The target is chorismate mutase from the Terrabacteria group.

Target sequence: METVKAFRGATTVDANTREAILAATRELLTEMIARNKIDPRRVISVFFTATPDLNAAFPAEAARQLGYNDWALLDSVEMAVPGSLPRCIRVLIHAYHGGPGQEVQHVYLREAKTLRPDRVAARD

Starting binder sequence: GAEEIVREGLRIIREIPDDQALMRAAVALRVYAYANVDDEEERERVKAEFKRFWAEFDERAARRQ

Structure prediction before any mutation:
């Protein structure tokens, strides 16, 4: 039975440049799609946050670069909580997703691996 | 094996002239690789191949500007 699922992802970016932001976001989106077998035609919405130190590009442009022009995309800034992980991009995807045995795999890359829940094994 | 299919696929994809088509093909190949490359050493090599592919793509795109 296919139902709506939510997929969380996070990564870090080496520098506040357009190129670095977009490359890191493409990598994260690609892994979220691959590890979950997300059908891009079944995506409902994609939300992006960037920490305030990342302002050289909109992360959502990475989805358009990959050809997902029909996706509903929203960019936002992440709360500037002292001590939180810097240069961090987060993604939340809602999509129809199904099949027995298909559990959601949240994806944490680069330095964002520190955000991964302890109970979830990662297959990279 | 699946690793060889991935390596050959990346070689073919590099020749696609349209960047968006090239990137979509690379995503599809990564989906295949994640599902079909099970051996840990092979998985590490495949991850390195995709990293190299994307680095090359970014460099070529920068030269066009």
């Amino acid at each position: 039975m296919e139902t709506v699922k939510a997929f969380r992802g996070a990564t870090t970016v080496d520098a506040n440049t357009r190129e670095a932001i977009l490359a890191a976001t493409r990598e994260l989106l690609t892994e979220m799609i691959a590890r979950n077998k997300i059908d891009p035609r079944r995506v409902i919405s994609v939300f992006f946050t960037a920490t305030p130190d990342l302002n050289a590009a909109f992360p959502a442009e990475a989805a358009r670069q990959l050809g997902y022009n029909d996706w509903a995309l929203l960019d936002s800034v992440e709360m500037a909580v002292p001590g939180s992980l810097p240069r961090c991009i987060r993604v939340l995807i809602h999509a129809y997703h199904g099949g027995p045995g298909q559990e959601v795999q949240h994806v944490y890359l680069r330095e964002a691996k520190t955000l991964r829940p302890d109970r979830v094994a990662a297959r990279d | 094996g699946a690793e060889e299919i991935v390596r050959e696929g990346l070689r073919i994809i590099r020749e696609i002239p349209d960047d968006q088509a090239l990137m979509r093909a690379a995503v599809a190949l990564r989906v295949y690789a994640y599902a079909n490359v099970d051996d840990e050493e092979e998985r590490e090599r495949v991850k390195a191949e995709f990293k190299r592919f994307w680095a090359e793509f970014d460099e070529r795109a920068a030269r066009r500007q």

All structures and outcomes here are computed predictions, not measurements, and real binding may differ.

Trial 1. Binder D38, in a loop, forms a salt bridge with target R123, while K51 in helix 3 makes no lasting contact. What do D38P and K51R do?

Prediction: The pair is strongly damaging, so the starting design remains the baseline. Neither new residue engages the target, and binder V37 loses its backbone hydrogen bond to target R123. Proline removes the charge and may also distort the loop.

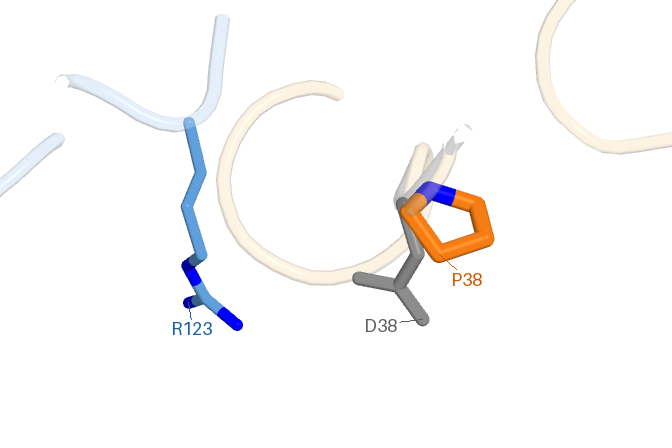
D38P beside target R123, with the old side chain gray, the new one orange and the target blue. Dashes in these pictures mark polar contacts in a single prediction; some don't hold up in repeat predictions, and the text doesn't count them.

Trial 2. In binder helix 3, K47 and D58 form salt bridges with target D124 and R26, respectively. How do K47P and D58T fare?

Prediction: They are expected to be severely damaging, and the binder cannot be placed reliably. Both charges are removed, and proline probably disrupts the helix.

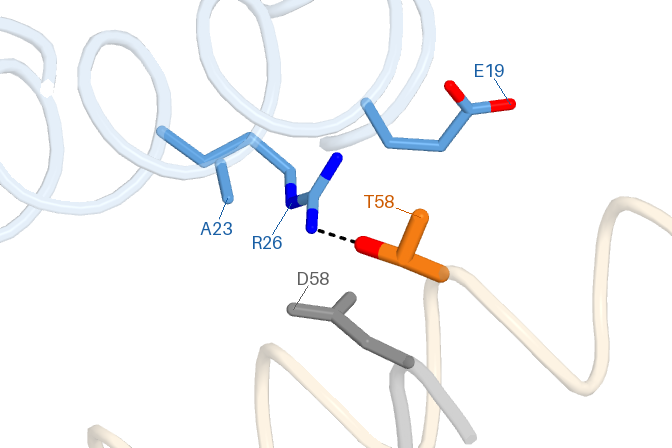
D58T with target E19, A23 and R26.

Trial 3. Binder R43 in helix 3 rests against the similarly charged target R123. What if R43L is combined with D58A, replacing the partner of target R26?

Prediction: The result is strongly damaging, with no dependable binding arrangement. Losing the salt bridge may outweigh any relief from repulsion.

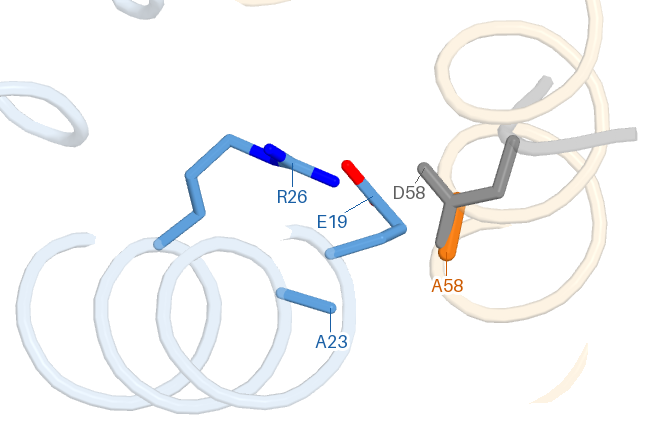
D58A near target E19, A23 and R26.

Trial 4. Binder M23 in helix 2 lies against target Q65 and L66. What follows from M23L together with R43Q, beside target R123?

Prediction: This is severely damaging and leaves the binder's placement uncertain. Branched leucine may fit less well than flexible methionine, though either mutation could be responsible.

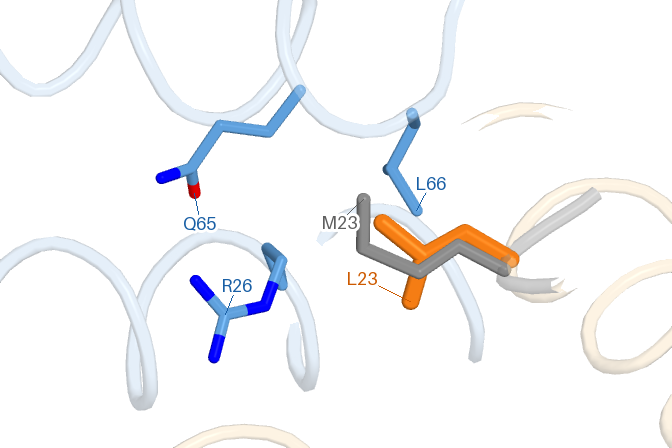
M23L with target R26, Q65 and L66.

Trial 5. Binder R24 in helix 2 hydrogen-bonds to the backbone of target L66 and G67, while W54 in helix 3 grazes target R26. What do R24N and W54S bring?

Prediction: The pair is predicted to be advantageous, and both mutations enter the baseline. N24 keeps the bond to target L66, and S54 hydrogen-bonds to target R26. Binder F57 now also meets that arginine, binder V27 reaches target L66, and binder Q20 bonds to target N69, although binder R30 and Y34 lose bonds to the target backbone. Removing bulky tryptophan may let the helices settle closer.

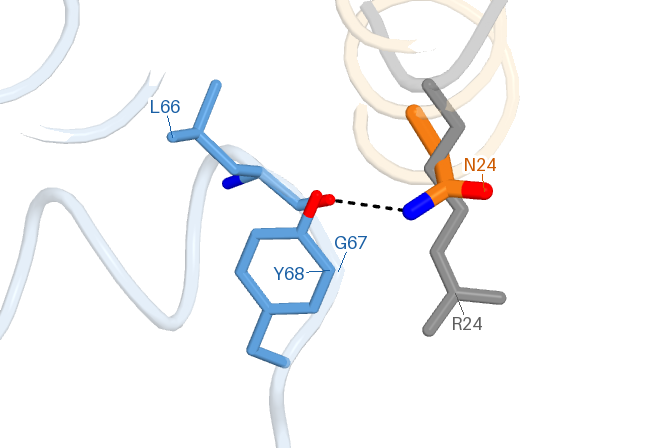
R24N with target L66, G67 and Y68.

Trial 6. Binder loop residue V37 now only brushes target R123, and D58 still pairs with target R26. How do V37F and D58N compare with the baseline?

Prediction: They are strongly damaging, and no reliable complex emerges. Asparagine has aspartate's shape without its charge, and phenylalanine may crowd the loop.

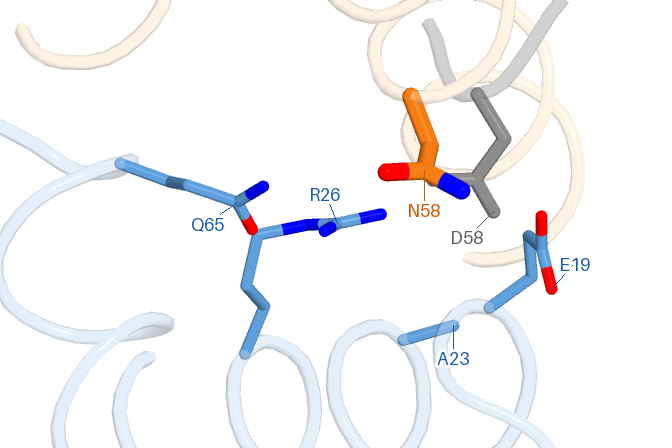
D58N with target E19, A23, R26 and Q65.

Trial 7. Binder N24 hydrogen-bonds to the backbone of target L66, and S54 to target R26. What happens with N24R and S54Y?

Prediction: The change is damaging. R24 rests on target G67, Y54 skims target T30, and binder F57 leaves target Q65. The bond to target R26 is gone, suggesting that a small polar residue suits position 54 better than an aromatic one.

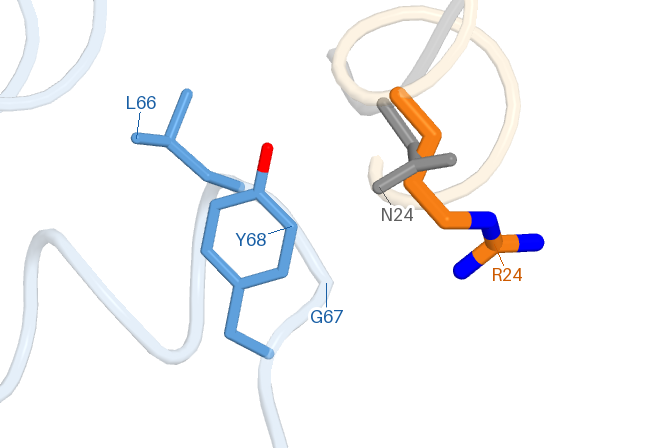
N24R with target L66, G67 and Y68.

Trial 8. In binder helix 2, R30 touches target T30 and forms a salt bridge with target E31, while V31 sits against target A34. What do R30H and V31T do?

Prediction: They are predicted to be severely damaging. H30 still touches target T30 but offers target E31 only a hydrogen bond, and T31 hardly reaches target A34. Binder Q20 also trades its contacts for a bond to the backbone of target Q65. Weaker charge pairing and poorer nonpolar packing probably shift the helix.

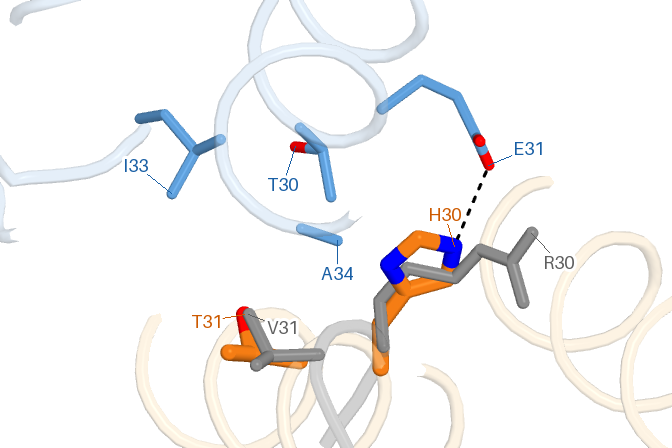
R30H and V31T with target T30, E31, I33 and A34.

Trial 9. Binder Y34 in helix 2 lies across target A34, R35 and R123, hydrogen-bonding to target Q105. Binder F57 in helix 3 covers target R26 and Q65. What about Y34E and F57D?

Prediction: The effect is strongly damaging, with no clear docking position. Despite the nearby arginines, acidic groups apparently cannot replace the broad surfaces of both rings.

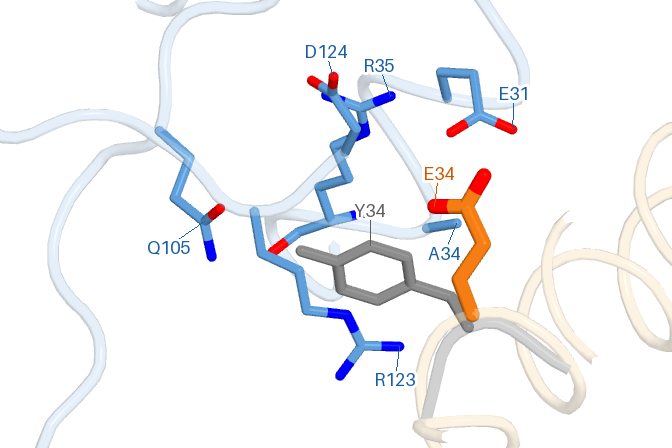
Y34E laid onto the baseline pose, near target A34, R35, Q105 and R123.

Trial 10. Binder R30 and D58 pair with target E31 and R26, respectively. How does the design respond to R30A and D58N?

Prediction: This pair is severely damaging, and the binding mode becomes uncertain. The likely cause is removing a charged anchor from each contacting helix.

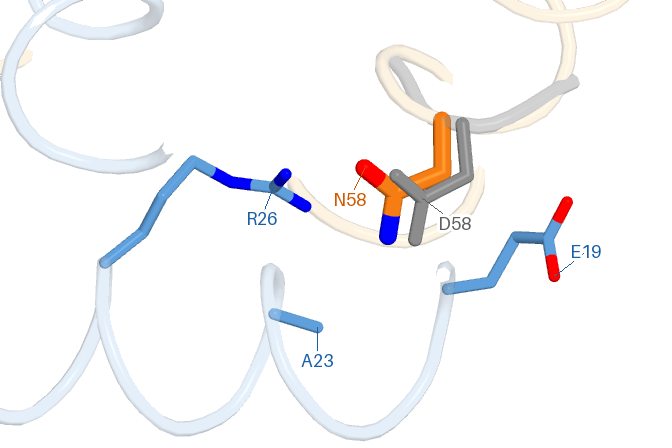
D58N laid onto the baseline pose, near target E19, A23 and R26.

Trial 11. Binder Y34 spans target A34, R35 and R123, and its helix neighbor A35 lightly touches target R123. What comes of Y34L and A35S?

Prediction: Together they are strongly damaging, leaving no trustworthy placement. Leucine lacks tyrosine's flat ring and hydroxyl, which may explain the loss.

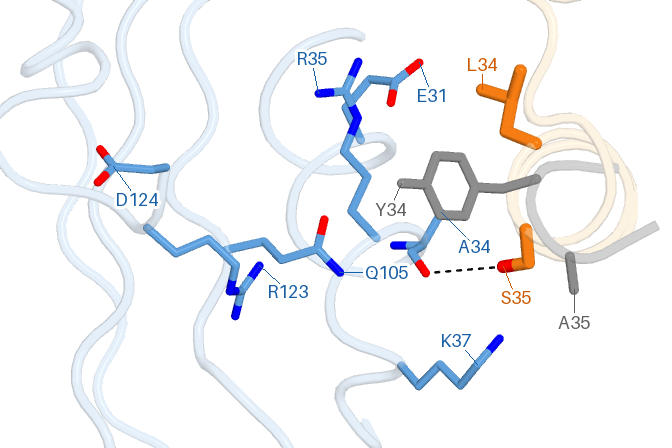
Y34L and A35S with target A34, R35, Q105 and R123.

Trial 12. Suppose Y34L, at the binder's contact with target Q105, instead accompanies D58S, at its salt bridge with target R26. What then?

Prediction: A severely damaging effect is expected, and the complex is poorly defined. Aromatic packing and charge pairing are probably lost together.

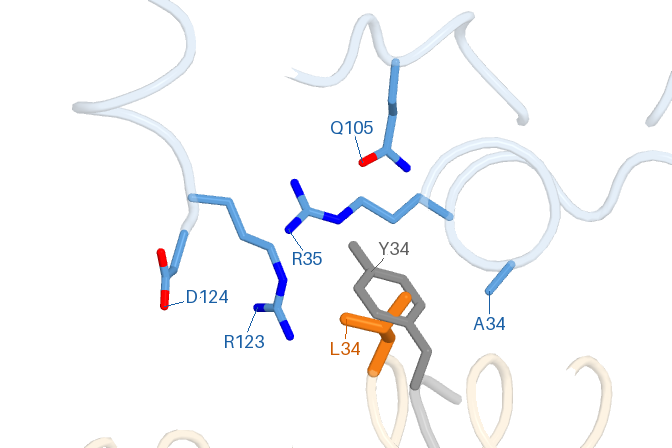
Y34L with target A34, R35, Q105, R123 and D124.

Trial 13. In binder helix 2, Q20 touches target G67 and hydrogen-bonds to target N69 and the R64 backbone. Binder V27 nestles among target T30, I33 and L66. How do Q20D and V27F fare?

Prediction: They are strongly damaging, and the binder finds no convincing position. Aspartate cannot donate hydrogen bonds as glutamine does, and phenylalanine may be too bulky.

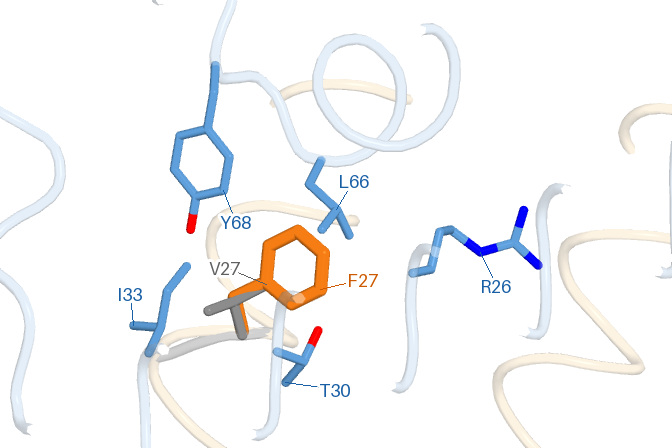
V27F laid onto the baseline pose, near target T30, I33, L66 and Y68.

Trial 14. Binder N24 bonds to the backbone of target L66, and loop residue D38 now only grazes target R123. What do N24R and D38E do?

Prediction: They are predicted to be advantageous, and both join W54S in the baseline. R24 lies against target G67, E38 still only grazes target R123, and binder R30 regains its bond to the backbone of target D124. These contacts do not fully explain the gain, since the same R24 and R30 contacts appear in trial 7. The partner mutation therefore seems to matter.

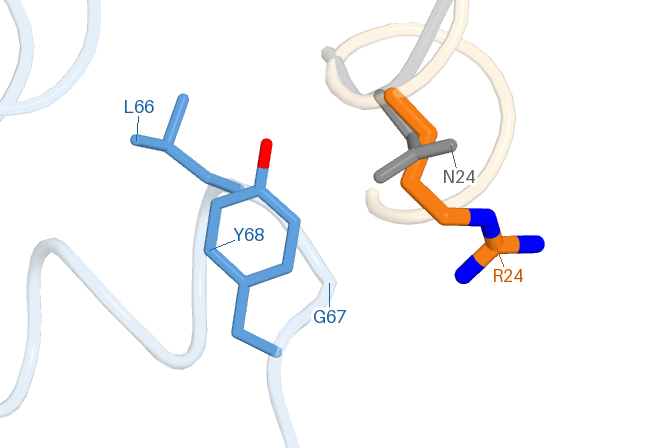
N24R beside target L66, G67 and Y68.

Trial 15. Binder Y34 contacts target A34, R35, Q105, R123 and D124, while binder R43 sits near target R123. What is the effect of Y34R and R43K?

Prediction: It is strongly damaging. R34 gains a salt bridge with target E31 but lies against the positive target R35 and loses tyrosine's hydrogen bonds. K43 has no stable contact, and binder R30 and K47 lose contacts with target D124. The new bridge seemingly cannot compensate.

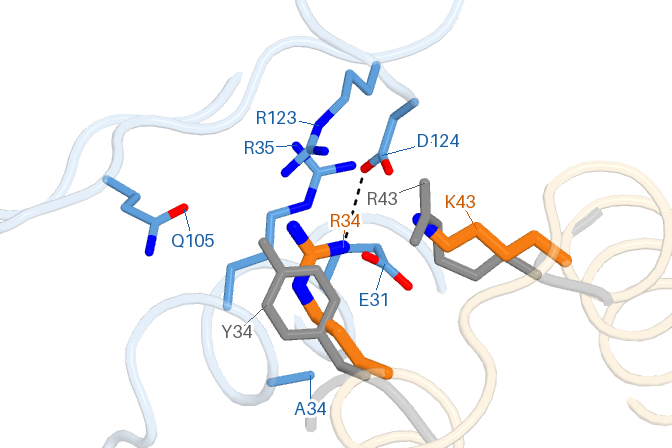
Y34R and R43K with target E31, R35, Q105, R123 and D124.

Trial 16. Binder V27 touches target T30 and I33, and binder R30 links target T30, E31 and D124. How do V27H and R30G compare?

Prediction: The combination is damaging. H27 hydrogen-bonds to target T30 and Y68 and touches target L66, but G30 merely brushes target A34, and binder Q20 loses its contacts. Glycine removes the salt bridge and may loosen the helix, plausibly outweighing the new bonds.

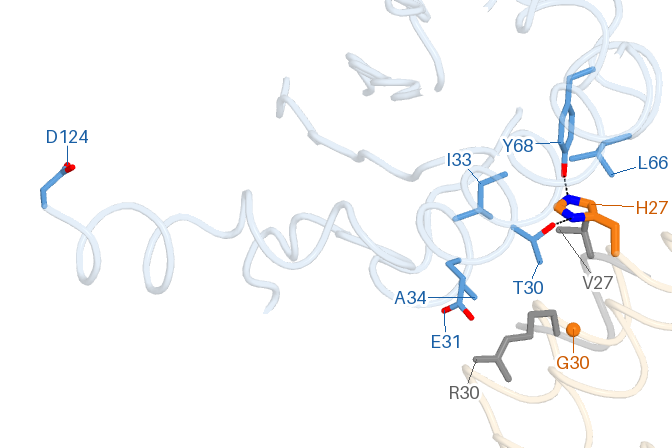
V27H and R30G with target T30, E31, I33, L66 and Y68.

Trial 17. Binder K47 pairs with target D124, and binder F57 rests on target R26 and Q65. What follows from K47R and F57L?

Prediction: Although chemically conservative, the pair is severely damaging. R47 touches target D124 without a salt bridge, L57 makes no lasting contact, and binder S54 loses its backbone bond to target R26. Shape and reach appear to matter alongside charge and hydrophobicity.

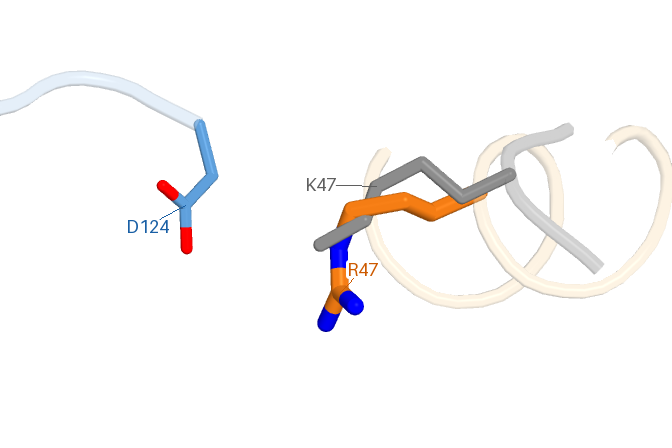
K47R beside target D124.

Trial 18. Binder V27 meets target T30 and I33, and binder V31 meets target A34. What do V27T and V31Q bring?

Prediction: They are expected to be strongly damaging, with no reliable fit to the target. Polar groups are probably costly to bury against this largely nonpolar patch.

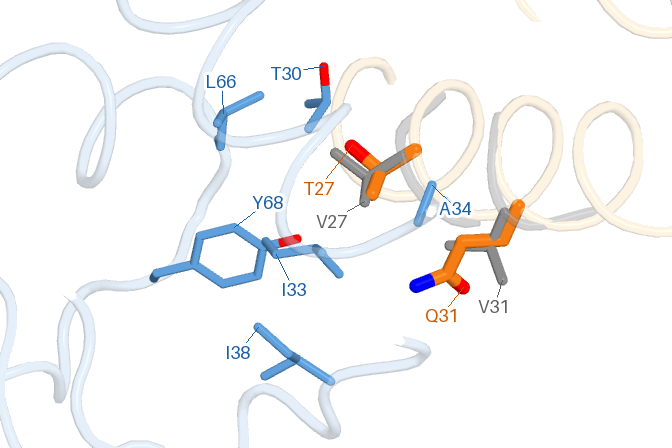
V27T and V31Q with target T30, I33, A34 and L66.

Trial 19. With binder K47 bridging to target D124 and F57 against target R26 and Q65, how do K47L and F57Y fare?

Prediction: They are damaging, and the baseline stands. Y57 preserves the ring's contacts, but L47 only skims target E31, and binder R30 loses its bond to target D124. Losing hold of that aspartate is the likelier cause.

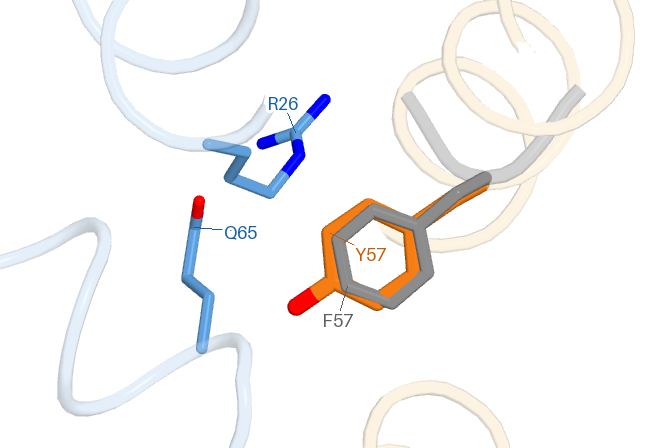
F57Y with target R26 and Q65.

The best design comes from trial 14. It differs from the start by D38E and W54S, since position 24 returns to arginine, and it is predicted to improve on the start, with a confidently modelled interface.

Final binder sequence: GAEEIVREGLRIIREIPDDQALMRAAVALRVYAYANVEDEEERERVKAEFKRFSAEFDERAARRQ

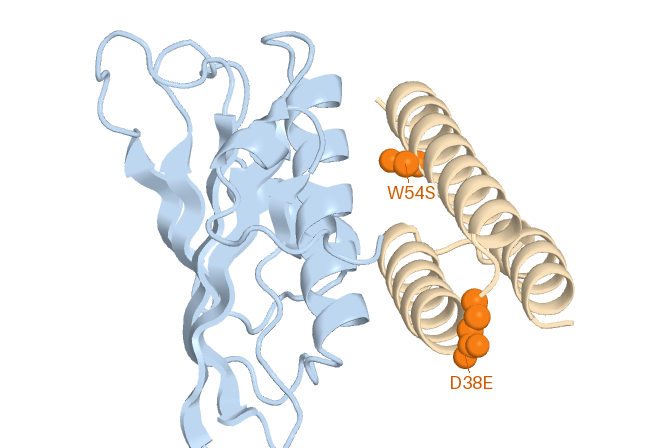
The final complex, with the target pale blue, the binder pale orange and the side chains from D38E and W54S as orange spheres.

Because the mutations come in pairs, preferences at single positions are inferences. On binder helix 2, the predictions favor a hydrogen-bonding Q20, a flexible M23 against target Q65 and L66, and small nonpolar V27 and V31 over target T30, I33 and A34. They also favor binder R30 opposite target E31, and the ring and hydroxyl of binder Y34 near target R35, Q105 and R123.

In the binder's loop, the predictions favor an acidic residue at 38. On helix 3 they favor K47 opposite target D124, with small polar S54, aromatic F57 and acidic D58 surrounding target R26. They argue against removing these salt bridges, giving up the rings at 34 and 57, making the contacting valines polar, placing a bulky residue at 54, or introducing proline or glycine at the interface.